The target was an attachment protein from Xanthomonadaceae, possibly a single domain of it. Its binding site combined an exposed strand, neighbouring helices with hydrophobic side chains, and loops rich in polar and acidic residues.

Target sequence: MTSLPTDALVVIADGEGARLFRNRGKGGAVSLHQVDLLELMNMNDDGPAGSMPGESSGRQIDEATFAKQLAKGLNDSALKQQYTHVVLVADPVTLGRMRPLLHKETTQRIVAEIGKDLTNSRLEAIEQVLAAA

Starting design, an 84-residue minibinder: GIEEVSFEELERGEVPEELSRLLSREEIRRIVEAIRRKVARQPIDPSVMQVFLFVRGRIVSIRLLLRDEEGLLQFRRFIVDPSQ

The two are predicted to dock like this:
């Protein structure tokens, strides 16, 4: 992308977690400020239960549920016109799980998809990735 | 349902009645240990870590709202089987 728009929503995620920011930088600068996570998280989701087979299949189901949660949050917010531009930054598996679940109103607002898991990165490193993209 | 508890209360085993009906004291200790392992490589301020537990039979979904060393809020979720 040529530059990150001011007020762009920035989603940093993997299968286990998420961080949300708005870009407050002007004139093409990147300066991320955190936004509230709770409205995008479904606290009553139907993750794995009971005697589910193996830890790895329970994890895969839980991660797929989380990706659905993120996609739903982005779709609902796009339909309410709560953001104009979004950058999705997530590992390729999470991006792949989200993509078929995104409403056209969300996909029309995507300015970039970056296939990296930056959820544990320092803010400066995330800003550098976004500035170089 | 989801049961919210502070991490400090969970560490002491001082949990809501709903959780005490669903989880033994030993299972609660194992959940605490799992949370500690999940966050071990991050400097975490426990006074602002909120823990949400969703008990589904033997599986517990753990959701954390926590602040990292930069003071930035993060959401984490993972599952455990505290009976093992």
């Amino acid at each position: 992308m040529t530059s990150l728009p001011t007020d762009a929503l920035v989603v940093i995620a993997d299968g286990e977690g998420a961080r949300l920011f708005r870009n407050r930088g002007k004139g093409g600068a990147v300066s991320l400020h955190q936004v509230d996570l709770l409205e995008l998280m479904n606290m009553n989701d139907d993750g794995p239960a009971g005697s589910m087979p193996g830890e790895s299949s329970g994890r895969q189901i839980d991660e797929a549920t989380f990706a659905k949660q993120l996609a739903k949050g982005l779709n609902d917010s796009a339909l309410k016109q709560q953001y104009t531009h979004v950058v999705l930054v997530a590992d390729p598996v999470t991006l792949g799980r989200m993509r078929p679940l995104l409403h056209k109103e969300t996909t029309q607002r995507i300015v970039a998809e970056i296939g990296k898991d930056l959820t544990n990165s320092r803010l400066e490193a995330i800003e550098q990735v976004l500035a170089a993209a | 349902g989801i049961e919210e508890v502070s991490f400090e209360e969970l560490e002491r085993g001082e949990v809501p009645e709903e959780l005490s009906r669903l989880l033994s004291r030993e299972e609660i200790r194992r959940i605490v240990e799992a949370i500690r392992r999940k966050v071990a490589r991050q400097p975490i301020d426990p006074s602002v870590m909120q823990v949400f537990l969703f008990v589904r039979g033997r599986i517990v979904s753990i959701r954390l709202l926590l602040r990292d060393e930069e003071g930035l809020l993060q959401f984490r979720r993972f599952i455990v089987d505290p009976s093992q």

The binder's fourth strand lay along the site, forming backbone hydrogen bonds with target E16, A18 and Q34. All structures and binding outcomes here were computed, not measured. Each step made one binder mutation in the template, meaning the best design up to that point.

Applied to the template, L72->I was predicted to disfavor binding. L72, in the fourth strand, had packed against target Q34 and L123, whereas the variant could not be placed reliably. Since isoleucine is equally hydrophobic, side-chain shape probably mattered.

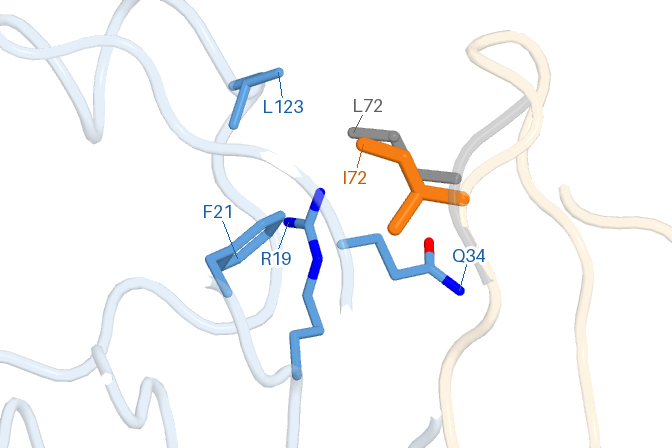
L72->I near target R19, F21, Q34 and L123, with the old side chain gray, the new one orange and target residues blue. In every panel, a dashed line is a polar contact in that particular model; the text goes by what most predictions agree on, which may be fewer bonds.

L65->E gave what was likely a far poorer binder than the template. L65, in the third strand, had no steady target contact, and the variant's position was uncertain. The contacts offered no explanation, although a charge might have disturbed the binder's own hydrophobic packing.

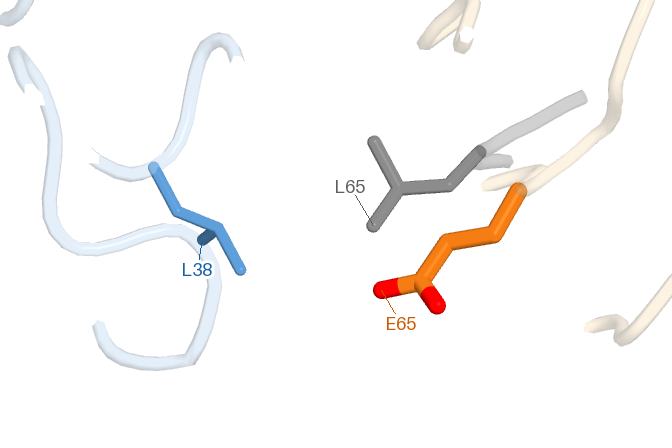
L65->E near target L38.

The binder with R76->T was predicted to underperform the template by a wide margin. R76, in the fourth strand, had hydrogen-bonded to target N120. The variant lacked a dependable binding mode, perhaps because threonine was too short to reach that partner.

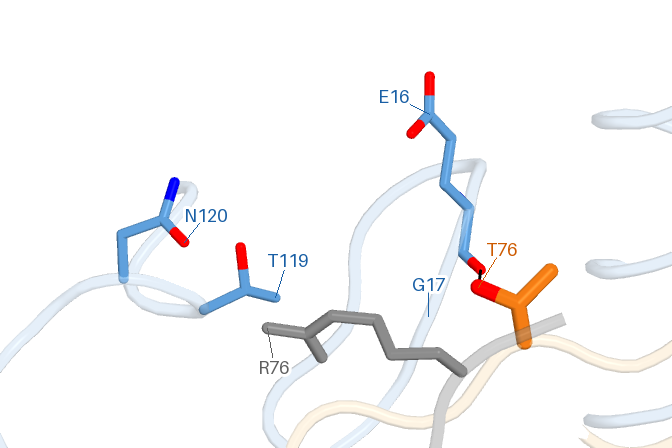
R76->T near target E16, G17, T119 and N120.

Against the template, F54->L was computed to bind much more weakly. F54, in the second strand, had only grazed target N44 and D45, which hardly explained why the variant found no clear placement. The ring may have supported the binder's fold.

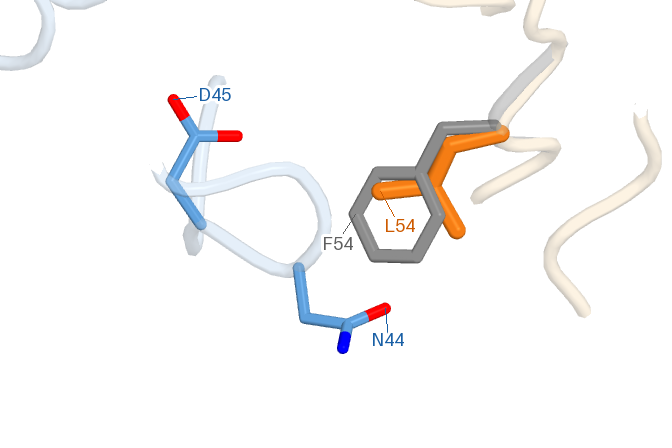
F54->L, overlaid on the template's pose, near target N44 and D45.

With L72->W, binding was expected to decrease sharply. Leucine's packing on target Q34 and L123 gave way to an uncertain complex, suggesting that the large indole ring fitted this spot poorly.

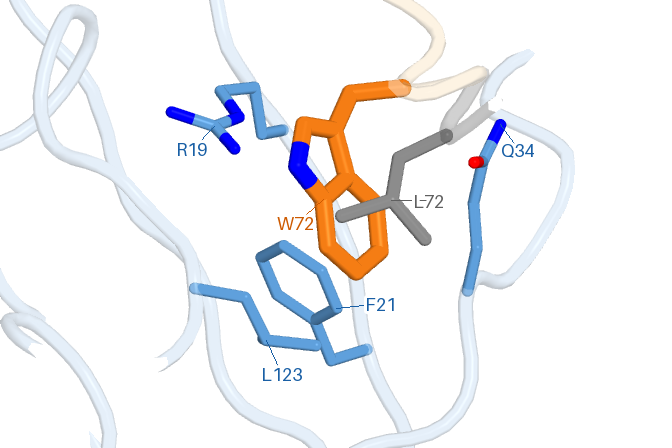
L72->W near target R19, F21, Q34 and L123.

The R76->Y mutation severely compromised predicted affinity, and no reliable complex emerged. Tyrosine can donate a hydrogen bond, as arginine had to target N120, but it presumably lacked the flexibility or positive charge suited to this position.

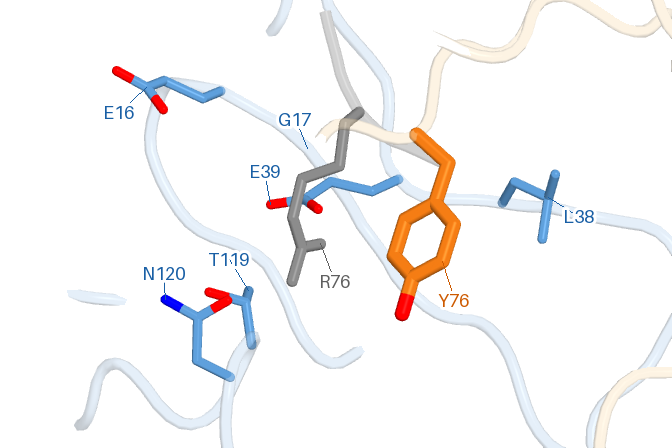
R76->Y near target E16, G17, T119 and N120.

Applied to the template, R56->Q disfavored binding in the model. R56, in the second strand, had formed a salt bridge with target D46 and a hydrogen bond to the backbone of target G47. Neutral glutamine could not keep the charge pairing, a possible reason for the variant's doubtful placement.

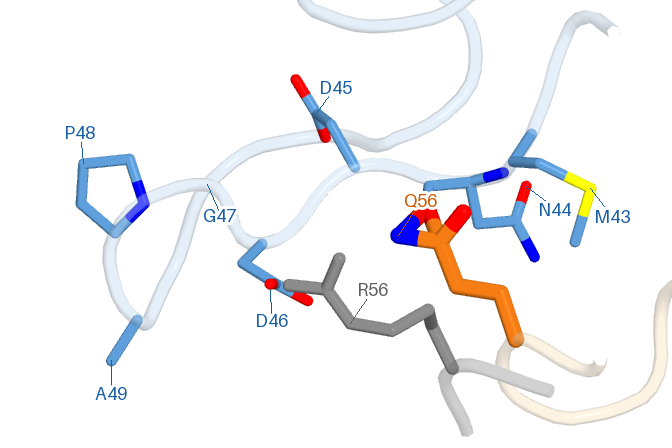
R56->Q near target D45, D46 and G47.

Q74->D was predicted to yield a far poorer binder, with no well-defined position on the target. Q74, in the fourth strand, had packed against target R19. Although opposite in charge to arginine, aspartate was probably too short and polar to replace that packing.

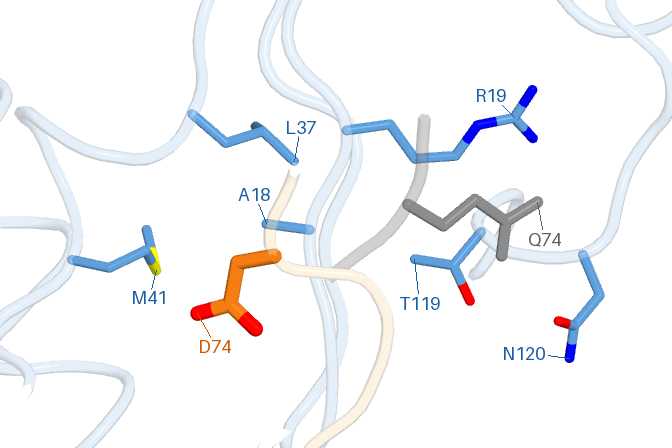
Q74->D, overlaid on the template's pose, near target A18, R19 and N120.

The binder with I79->A fell far short of the template in predicted binding. I79, further along the fourth strand, had rested on target P48, G58 and D62. Trimming it to a methyl group likely removed useful buried surface, and the modelled complex became unreliable.

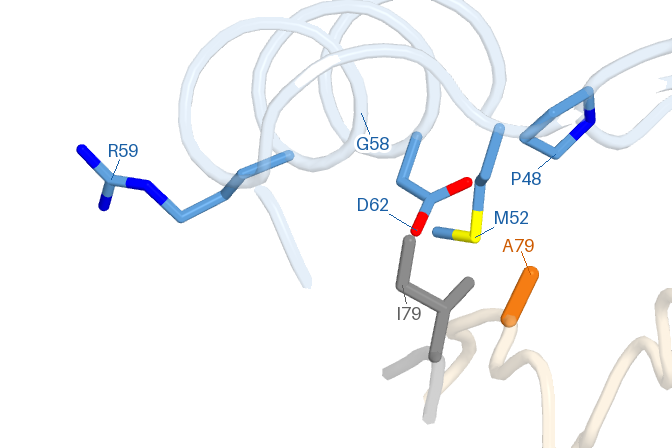
I79->A near target P48, G58 and D62.

Compared with the template, R77->N was modelled as weaker. R77, in the fourth strand, had paired its backbone with target E16, packed on target E16 and F66, formed a salt bridge with target D62 and hydrogen-bonded to target Q69. The variant did not settle convincingly, perhaps because asparagine was too small to fill this space.

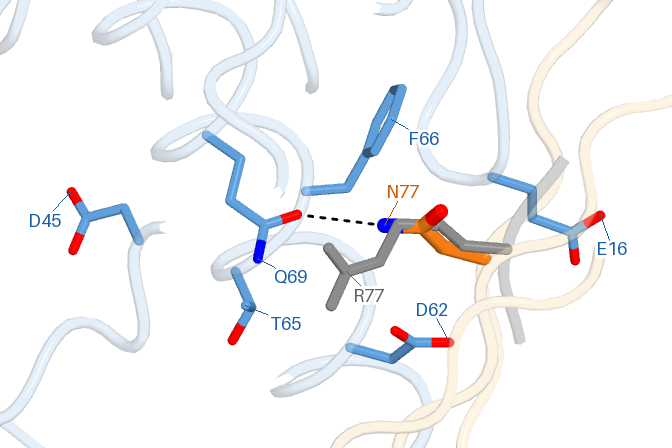
R77->N near target E16, D62, F66 and Q69.

With R58->L, binding was expected to drop steeply. R58, in a binder loop, had only brushed target G50 and S51, so the contacts did not account for the variant's uncertain placement.

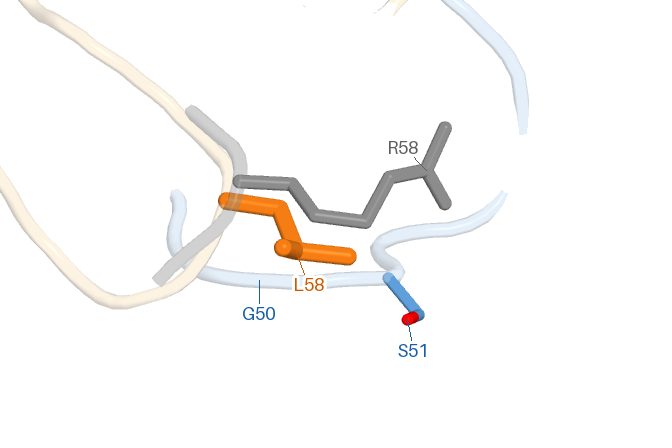
R58->L, overlaid on the template's pose, near target G50 and S51.

The F75->I mutation boosted predicted affinity. F75, in the fourth strand, had packed on target M41, M43 and F66. Isoleucine packed on target L40 and M41 and kept the backbone hydrogen bond with target A18. Elsewhere, binder R76 exchanged its hydrogen bond to target N120 for salt bridges with target D14 and E16, also packing on the latter, while binder I2 left target N44. The smaller, strand-favoring side chain may have seated better against the target helix. This variant became the template.

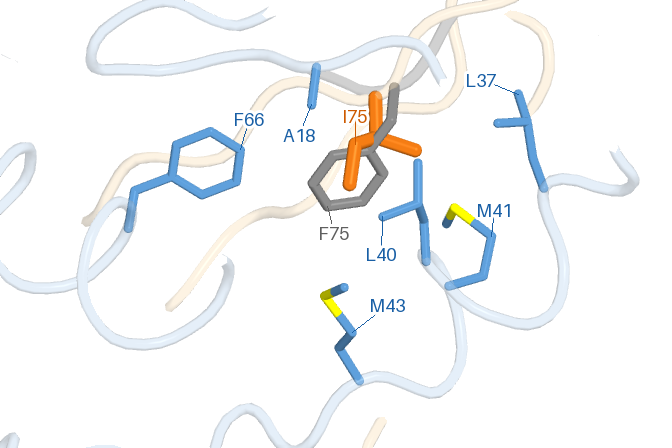
F75->I near target A18, L40, M41, M43 and F66.

Applied to the new template, R77->F was computed to favor binding. Arginine had formed a salt bridge with target D62 and packed on target T65 and F66. Phenylalanine gave up the salt bridge but packed on target D62, T65, F66 and Q69, retaining the backbone bond with target E16. Together with the asparagine result, this suggested that covering the helix surface mattered more than charge.

The surrounding contacts shifted too. Binder R63 gained a hydrogen bond to target Q69, and binder R76 returned to target N120 at the cost of its salt bridges. Binder I2 met target N42, and binder F54 lost its packing on target D46. The mutation was carried forward.

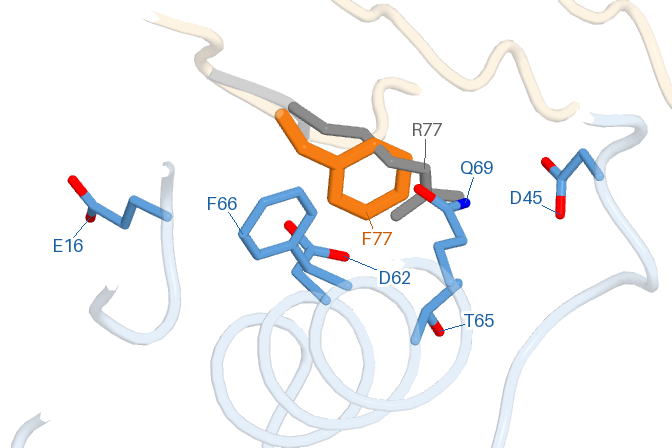
R77->F near target E16, D62, T65, F66 and Q69.

L64->E made for what was likely a much poorer binder than the template. L64, in the third strand, had only a marginal contact with target M41. The variant could not be positioned with confidence, possibly because a charge disrupted hydrophobic packing within the binder.

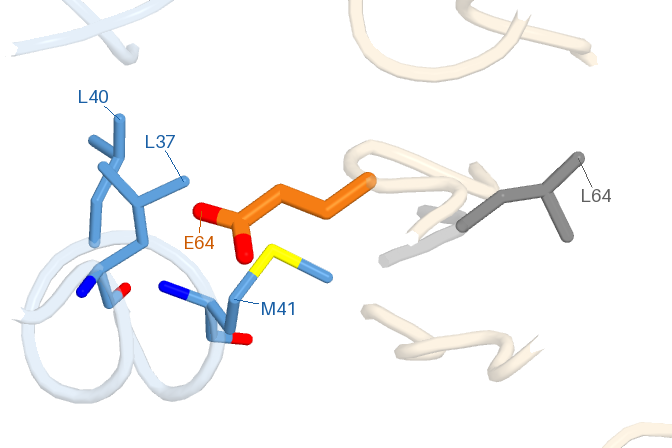
L64->E, overlaid on the template's pose, near target L37, L40 and M41.

The binder with Q74->M was predicted to outbind the template. Methionine packed on target R19, as glutamine had, and its long nonpolar chain may have better suited the arginine's aliphatic stem, consistent with the loss seen for aspartate. Binder R76 regained its salt bridge with target D14, while binder I79 gained packing on target T65 and lost a backbone hydrogen bond to target D62. The template now carried M74, I75 and F77.

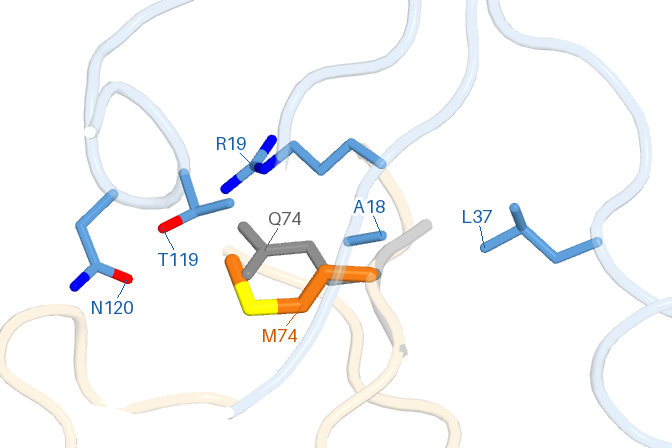
Q74->M near target A18, R19 and L37.

Relative to that template, L72->P was far weaker in the prediction and lacked a credible binding mode. Proline probably could not reproduce leucine's packing on target Q34 and L123, and it may also have distorted the strand beside binder L73, which hydrogen-bonded to target Q34.

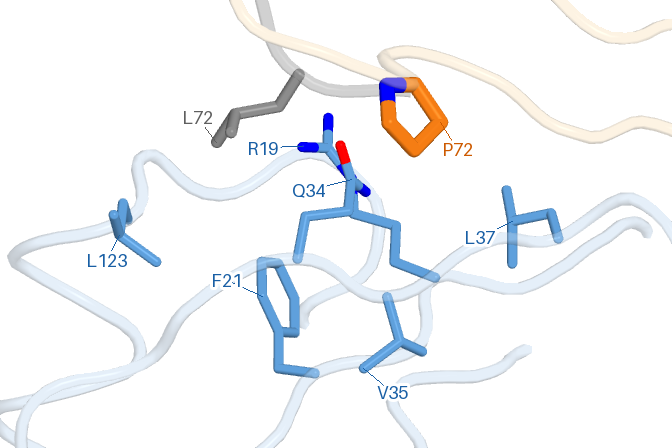
L72->P, overlaid on the template's pose, near target R19, F21, Q34 and L123.

When L64->E was tested on the updated template, binding was expected to decrease greatly. Leucine's contact with target M41 was still slight and the variant's placement again unresolved, pointing to a role in the binder's fold.

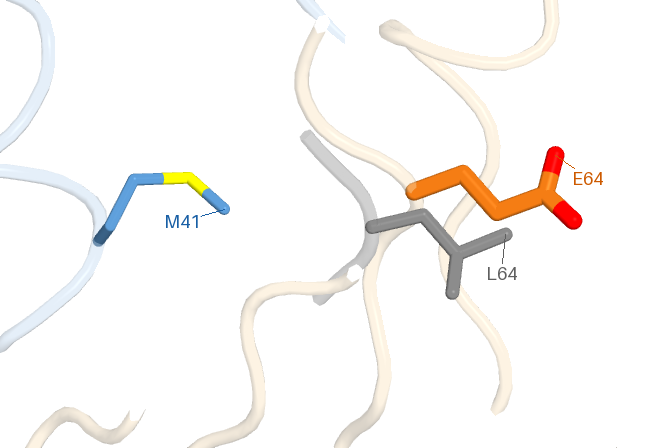
L64->E, overlaid on the template's pose, near target M41.

The R76->H mutation heavily compromised modelled affinity. In this template, R76 formed a salt bridge with target D14, packed on target E16 and hydrogen-bonded to target N120. Shorter and mostly neutral, histidine was unlikely to serve all these partners, and the complex was poorly defined.

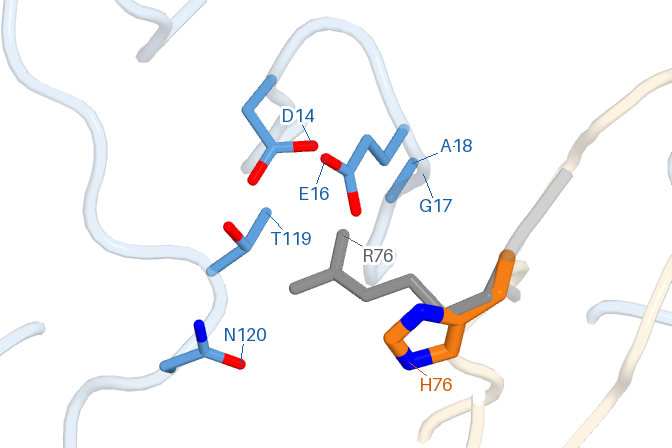
R76->H, overlaid on the template's pose, near target D14, E16 and N120.

Applied to the template, L72->T was predicted to disfavor binding. Threonine formed a hydrogen bond with target R19 but lost leucine's packing on target Q34 and L123, apparently an unfavorable exchange.

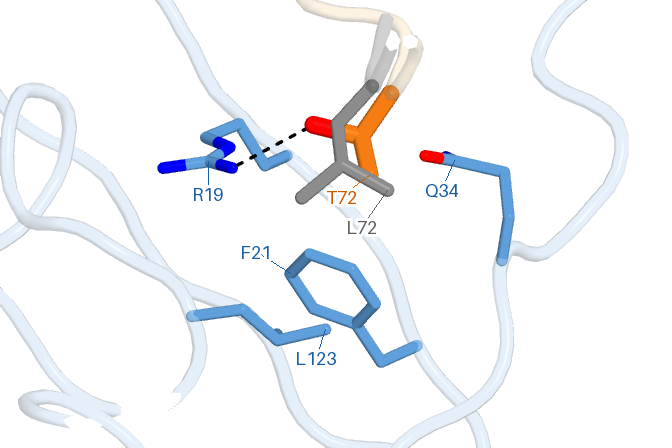
L72->T near target R19, F21, Q34 and L123.

The best design combined F75->I, R77->F and Q74->M. It was predicted to bind far better than the starting design, through a confidently modelled interface.

Final design: GIEEVSFEELERGEVPEELSRLLSREEIRRIVEAIRRKVARQPIDPSVMQVFLFVRGRIVSIRLLLRDEEGLLMIRFFIVDPSQ

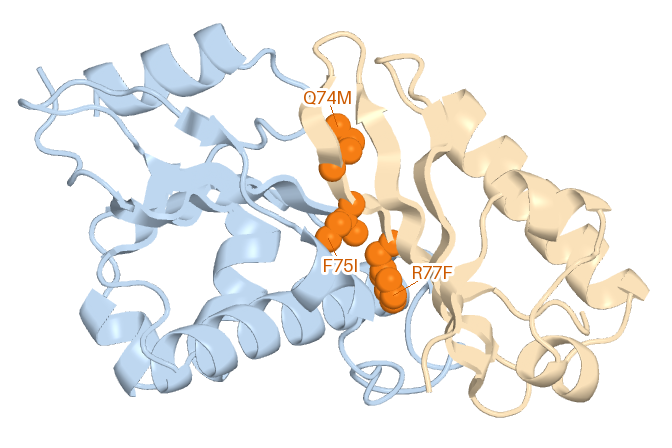
The final complex, with the target pale blue, the binder pale orange and side chains that differ from the start shown as orange spheres.

Overall, the predictions favored a binder whose fourth strand paired with the target's backbone at E16 and A18 and presented well-fitted, mostly nonpolar side chains. They preferred leucine at binder position 72 against target Q34 and L123, methionine at 74 against target R19, and isoleucine at 75 against target L37, L40 and M41. Along the target helix bearing D62 and T65, they favored phenylalanine at 77 and isoleucine over alanine at 79. Arginine was preferred at binder position 76, facing target D14, E16 and N120, and at 56, beside the target's acidic loop.

The predictions disfavored short polar residues at binder positions 74 and 77, glutamate in place of binder L64 or L65, and every replacement tested for binder L72 and R76. Changing binder F54 or R58 to leucine was also costly in the model, so a faint target contact did not mark a position as free to change.